The target was the extradiol ring-cleavage dioxygenase LigAB LigA subunit domain-containing protein from Actinomycetes.

Target sequence: MSIVGLNHLARDLEHAAGLRERFDGAPDEVLAAYTLTADECDAVRQRDAAWLLAAGMNPVALRNLMVSLGVAHDAMYPDGLLDEAAPRRGGA

Starting nanobody, numbered sequentially along the chain: EVQLVESGGGVVQPGGSLRLSCAASGFTISEYPMYWYRQAAGIERELIASIQRAGSTYYVKSVKGRFTISRDNSENTMYLQMNSLRAEDTGLYYCAKREVSFGAGSGSFAGFRVYWGQGTLVTVSS

The two are predicted to dock like this:
């Protein structure tokens, strides 16, 4: 577990020019600079905010990480995932 | 080519148990994080559980301690064991493979792409 590594990654993604683009193009190369578990790396690559929150990430740091990774705030939480095919509201 | 087929839903009394299955084809289930969602009438589909590639699991509070996600890699199938079922667990249950999309040329994050099954209905009625 590396909450410190996740927080450092979030800060660097927010502040370092070009790092967000490098992450999108070569995420494993960027992640290798931090001490993260395989599942933490997967969750960051997949923008899995719910998993990262449950793993103990501070909610403010997590929000900043997701914003830095391009995730809109309404898509950060489990209910923010959109369904292409199934009804969302049925009424009855 | 990616296909997910849920099964195992049915009608059950409160306090009962069901085991849902998600048979996958077109990809190897152990190579991706996999997810269970549910949708009750009149609300949006909600994430309820996931399993990461290395096996770490996640559950929302409302199901934690009652539901267990697992997979059988030799059958390319994911499961959701549901115990102590309640009326509020009634809904359509979907398994999902989710991946990140990137914009053309730039590689910038463009959103999520989600592959869904058709869903399996769980009804918990007294």
């Amino acid at each position: 577990m590396s909450i410190v590594g996740l927080n450092h990654l979030a800060r660097d993604l927010e502040h370092a020019a070009g790092l967000r683009e490098r992450f999108d193009g070569a995420p494993d190369e960027v992640l290798a600079a931090y001490t993260l578990t395989a599942d933490e790396c997967d969750a960051v690559r997949q923008r899995d905010a719910a998993w990262l929150l449950a793993a103990g990430m501070n909610p403010v740091a997590l929000r900043n990480l997701m914003v830095s990774l391009g995730v809109a705030h309404d898509a950060m939480y489990p209910d923010g995932l959109l369904d292409e095919a199934a009804p969302r509201r049925g009424g009855a | 080519e990616v296909q997910l087929v849920e099964s195992g839903g049915g009608v059950v009394q409160p306090g009962g148990s069901l085991r849902l299955s998600c048979a996958a084809s077109g990809f190897t289930i152990s190579e991706y994080p996999m997810y269970w969602y549910r949708q009750a009438a009149g609300i949006e589909r909600e994430l309820i559980a996931s399993i990461q590639r290395a096996g770490s699991t996640y559950y929302v509070k409302s199901v934690k301690g009652r539901f267990t996600i697992s997979r059988d890699n030799s059958e390319n199938t994911m499961y959701l064991q549901m115990n102590s079922l309640r009326a509020e667990d009634t809904g359509l249950y979907y398994c999902a493979k989710r991946e990140v999309s990137f914009g053309a040329g730039s590689g910038s994050f463009a959103g999520f792409r989600v592959y869904w099954g058709q869903g399996t209905l769980v009804t918990v009625s007294s």

All structures and outcomes here were predicted by computer, and none was confirmed by experiment.

Predicted engagement of the target by the F102→N/F112→Q design fell sharply relative to the starting nanobody, which remained the template (the best design so far). In the binder's CDR3, F102 had rested against target D24, and F112 against target R47 and V71. With both rings replaced by smaller, polar amides, no reliable complex could be modelled. Lost nonpolar packing was a plausible cause, but neither mutation could be blamed alone.

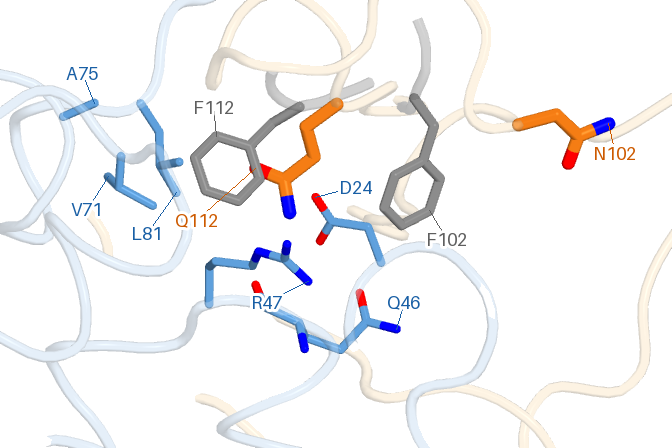
F102→N/F112→Q overlaid on the template pose near target D24, R47 and V71, with old side chains gray, new ones orange and target residues blue. The close-ups each come from a single predicted structure, whose polar contacts are dashed; the discussion ignores those that don't recur across predictions.

Engineered into the template, S56→R/R98→K/F109→Y greatly loosened predicted binding and was discarded. S56 in CDR2 had hydrogen-bonded to target D39 and touched W51. In CDR3, R98 had bonded to the target backbone at Q46 and R47, while F109 lay against target R47, G70 and V71. Arginine may have crowded the serine's site, but no dependable pose emerged, and the three effects could not be separated.

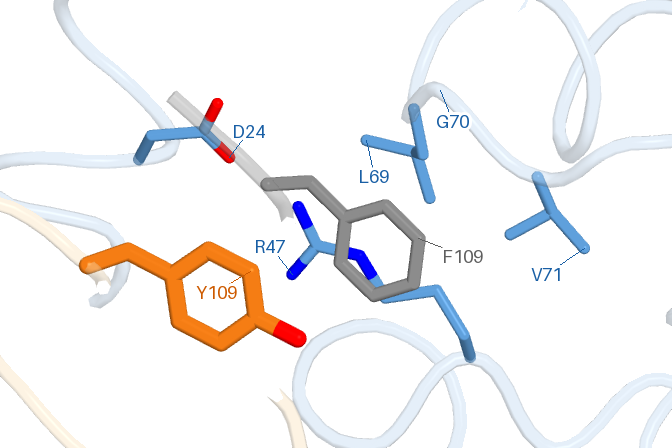
F109→Y overlaid on the template pose near target R47, G70 and V71.

For F102→R, the prediction was that binding stayed about level, and the template was retained. The arginine traded packing against target D24 for a hydrogen bond to its backbone, and binder S108 also gained a bond to D24. The new positive charge lay near target R47, however, and repulsion may have offset these gains.

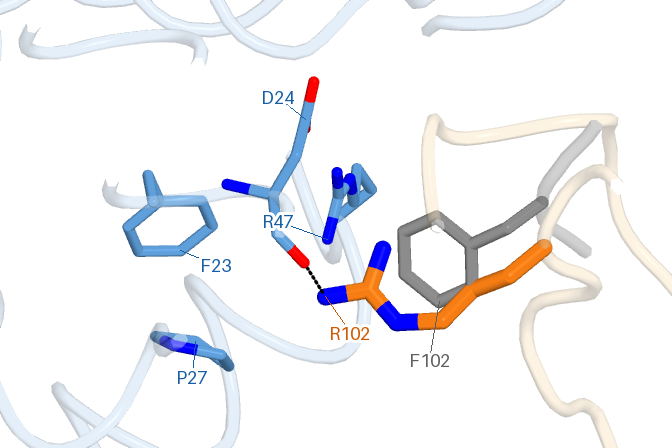
F102→R with target F23, D24, P27 and R47.

For modelled binding, G55→D was of little consequence and was not kept. Glycine and aspartate alike only grazed target D39 from this CDR2 position, suggesting that the added carboxylate found nothing to grip or disturb.

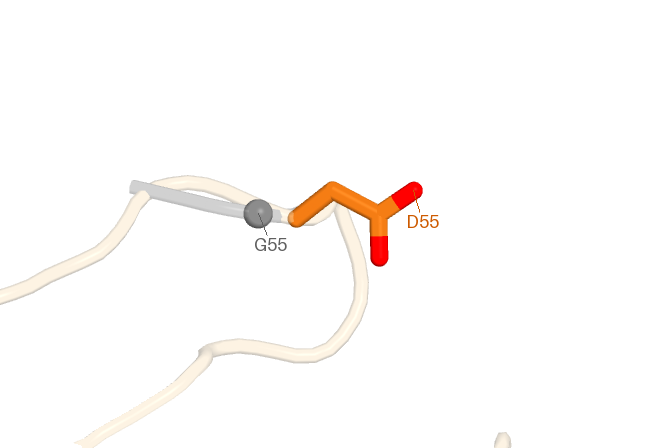
G55→D, with no target residue near enough to be drawn.

The design with Y35→M/S50→P/R98→Y was expected to bind far less avidly than the template and was set aside. Y35 in CDR1 had hydrogen-bonded to target D48, S50 in CDR2 had brushed target D48 and W51, and R98 had held the target backbone. The variant could not be placed with confidence. Lost hydrogen bonds might have been responsible, as might distortion of a binder strand by proline.

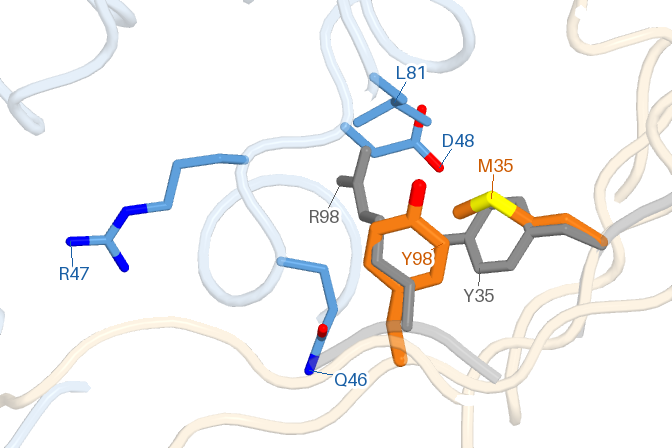
Y35→M/R98→Y overlaid on the template pose near target Q46, R47 and D48.

Computed engagement by the F102→I design persisted essentially unchanged, and the template stood. Isoleucine gave up the ring's contact with target D24 and formed no lasting substitute. The ring at 102 thus seemed dispensable, casting suspicion on F112→Q in the earlier double mutation.

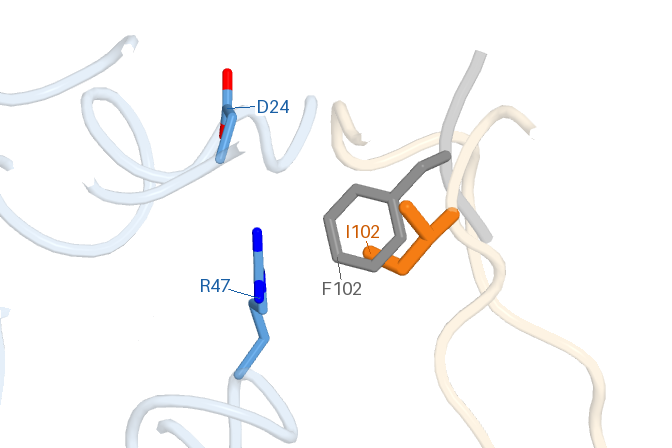
F102→I with target D24 and R47.

Introduced into CDR2, Q52→Y tightened predicted binding and gave a new template. Tyrosine kept glutamine's packing against target D39 and W51 and its hydrogen bond to D48, and added packing against D42, A43 and D48. The broad ring probably filled this site better while its hydroxyl satisfied the acid. As the pose shifted, binder P33 reached target D42, Y35 bonded to target Q46 and the R53 backbone to target D39, although R98 released the backbone of target R47.

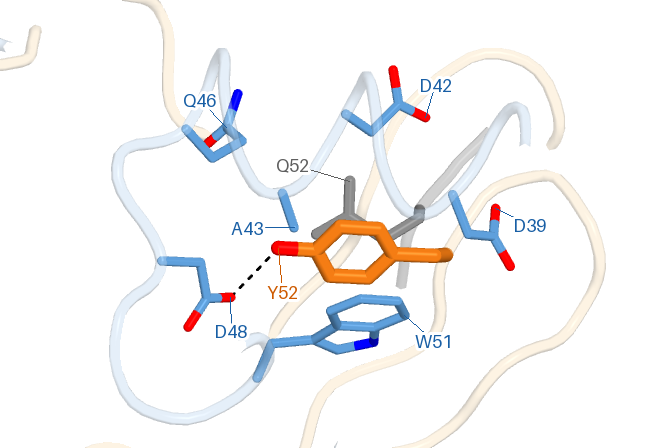
Q52→Y with target D39, D42, A43, D48 and W51.

For Y52→E/A110→S, predicted binding was down steeply, so the template stayed. No trustworthy complex was obtained. A110 in CDR3 had made no lasting contact, which left the glutamate as the likelier culprit: it removed the ring and brought negative charge to a site lined by target D39, D42 and D48.

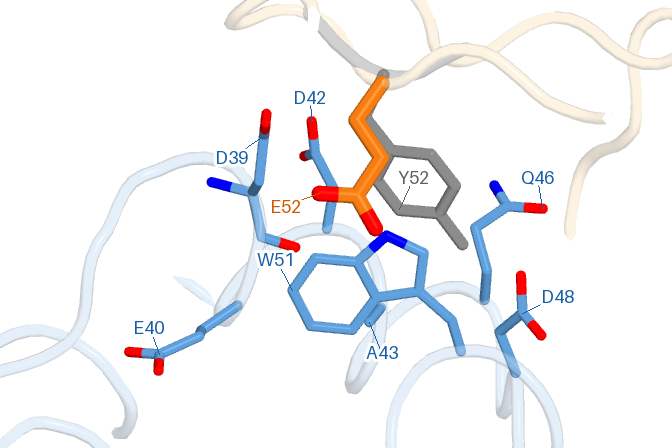
Y52→E overlaid on the template pose near target D39, D42, D48 and W51.

For computed binding, Y35→F/S50→K/F109→R was harmful and was not adopted. Lacking a hydroxyl, F35 rested against target Q46 instead of bonding to it, and R109 only skimmed the target where phenylalanine had covered R47, G70 and V71. The binder moved, separating Y58 from target A50 and A54, and breaking R98's bond to target Q46. A salt bridge from K50 to target D48 and new R53 contacts with target A38 and D42 evidently did not compensate.

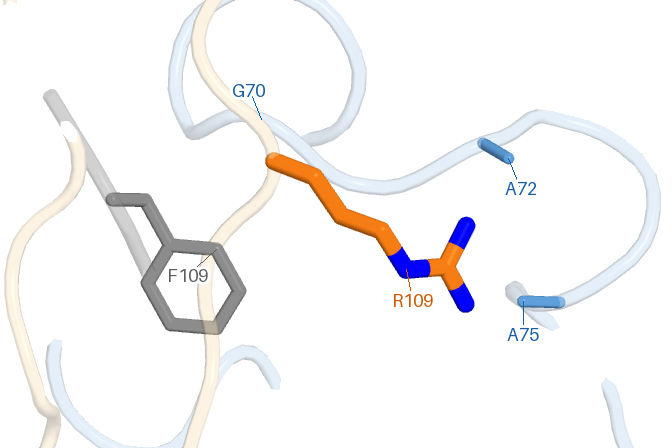
F109→R near target G70, A72 and A75, with the template overlaid on the new pose.

The binder with P33→Y was predicted to bind less avidly than the template and was dropped. In CDR1, proline had touched target D42 and Q46, whereas tyrosine met only Q46. The larger ring may have pushed the binder out of position, since Y35 lost its bond to target Q46, Y52 its packing against target D48, and R53 its backbone bond to target D39. A new contact between F112 and target V71 did not make up the difference.

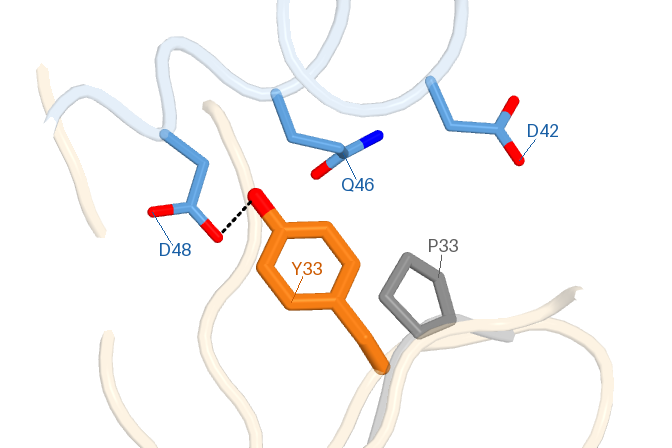
P33→Y with target D42, Q46 and D48.

Modelled engagement by the Y58→F/V114→K design waned severely, leaving the template in place. The CDR2 ring slid from target A50 and A54 to W51 and A54, while CDR3 position 114 had no persistent contact before or after. In the altered pose, P33 left target D42, and Y35 and R53 lost their bonds to target Q46 and D39, respectively. The contacts did not reveal which mutation caused so large a decline.

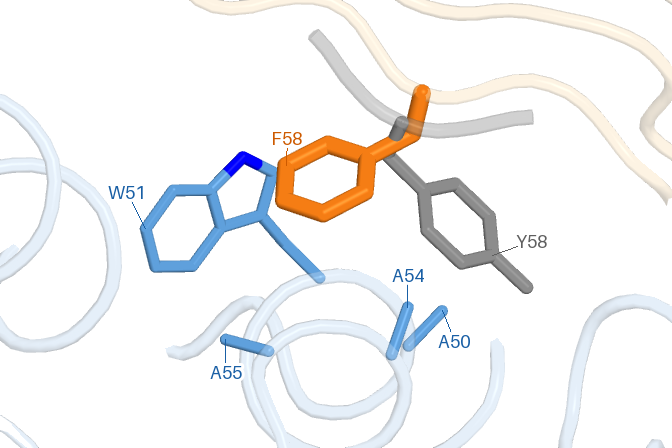
Y58→F with target A50, W51, A54 and A55.

Built into CDR3, S108→K/F112→W strengthened predicted binding, and both mutations were carried forward. Lysine, like serine, merely grazed target D24. Phenylalanine had lain against target Q46 and R47, whereas tryptophan hydrogen-bonded to the Q46 backbone and spread over R47, V71 and L82. The indole, which combines a wide nonpolar face with a hydrogen-bond donor, offered a plausible explanation, though it was not tested alone.

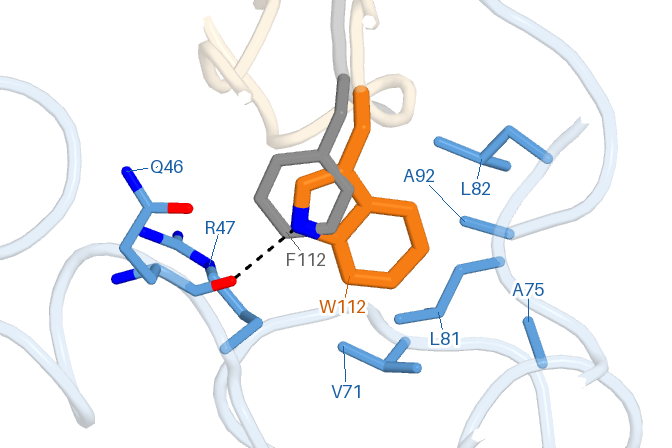
F112→W with target Q46, R47, V71 and L82.

For P33→N/F109→V/R113→L, computed binding was down, and the template was kept. Asparagine only brushed target D42 and Q46, where proline had fitted closely. V109 retained target G70 and V71 and added a backbone bond to G70, but lost R47; binder position 113 remained without a lasting contact. The pose changed, giving V100 and F102 new contacts but costing Y35, R53 and R98 their bonds to target D48, D39 and Q46, respectively. Those losses may have outweighed the gains.

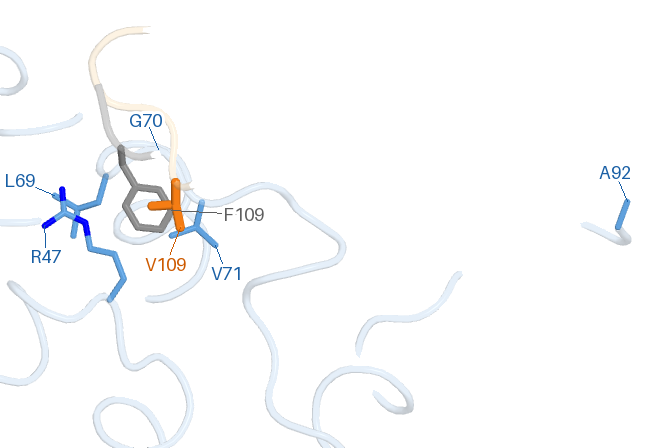
F109→V with target R47, G70 and V71.

For predicted binding, W112→G/V114→D was very damaging and was rejected. Glycine surrendered all of tryptophan's contacts, aspartate lost valine's light touch on target L82, and the binder shifted. Although two residues changed, the result again suggested that position 112 needed a large ring to cover target R47 and V71.

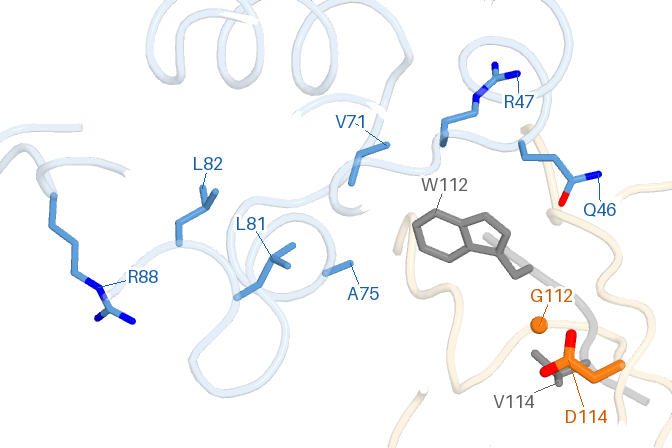
W112→G/V114→D with target Q46, R47, V71 and L82.

The design with I29→L/S101→L/F102→T was expected to bind more avidly than the template and replaced it. Neither position 29 in CDR1 nor 101 in CDR3 made a stable contact before or after, and threonine gave up the packing against target D24. Elsewhere, the backbone of binder G55 gained a bond to target D39. An indirect effect on loop shape was possible, but contacts at the mutated sites did not explain the gain.

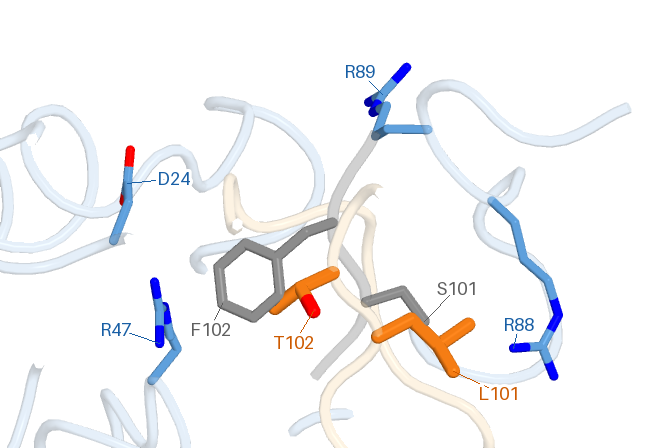
S101→L/F102→T with target D24, R47, R88 and R89.

Predicted engagement by the Y52→R design weakened, so tyrosine was retained. Arginine kept most of the packing and formed salt bridges with target D42 and D48. However, the neighboring binder R53 lost its own bridge to D42, and R98 lost its backbone bond to target Q46. The adjacent arginines may have competed for the same acid, undoing the benefit of complementary charge.

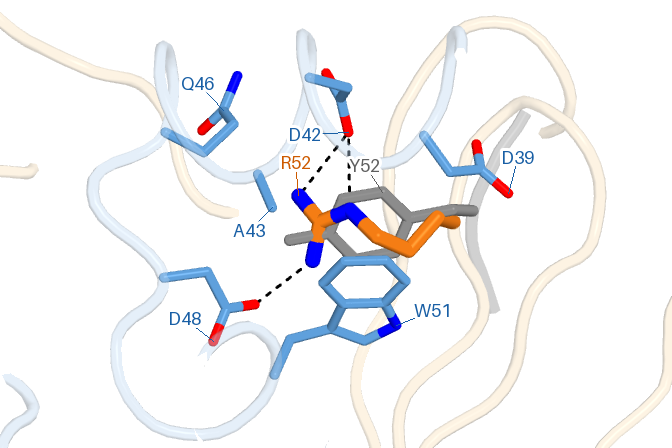
Y52→R with target D39, D42, D48 and W51.

The best design overall carried I29→L/Q52→Y/S101→L/F102→T/S108→K/F112→W. It had a confidently modelled interface and was predicted to bind far better than the starting nanobody.

Final sequence: EVQLVESGGGVVQPGGSLRLSCAASGFTLSEYPMYWYRQAAGIERELIASIYRAGSTYYVKSVKGRFTISRDNSENTMYLQMNSLRAEDTGLYYCAKREVLTGAGSGKFAGWRVYWGQGTLVTVSS

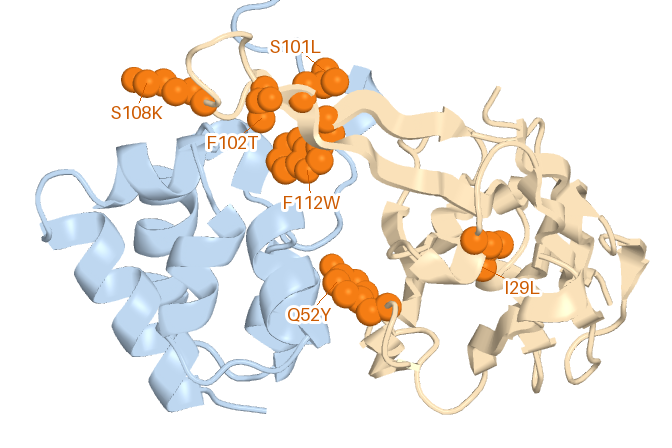
The final complex, with the target pale blue, the binder pale orange and side chains that differ from the start as orange spheres.

Against this target, the predictions favored a binder anchored by aromatic residues in two regions. In CDR2, tyrosine at 52 filled the site formed by target D39, D42, A43, D48 and W51. Beside it, R53 paired with target D42, the backbone of residues 53 to 56 and the small, polar S56 held target D39, and Y58 covered target A50, W51 and A54. In CDR3, phenylalanine at 109 and tryptophan at 112 lay over target R47 and V71. A compact P33 and hydrogen bonds from Y35 and R98 supported these anchors, whereas positions 55 and 102 tolerated the single substitutions tried.

The predictions argued against either charge at 52 and a bulky ring at 33. With less certainty, because those mutations came in groups, they also disfavored removing the rings at 109 and 112, placing a charge at 114, or replacing Y35, S56, Y58 or R98.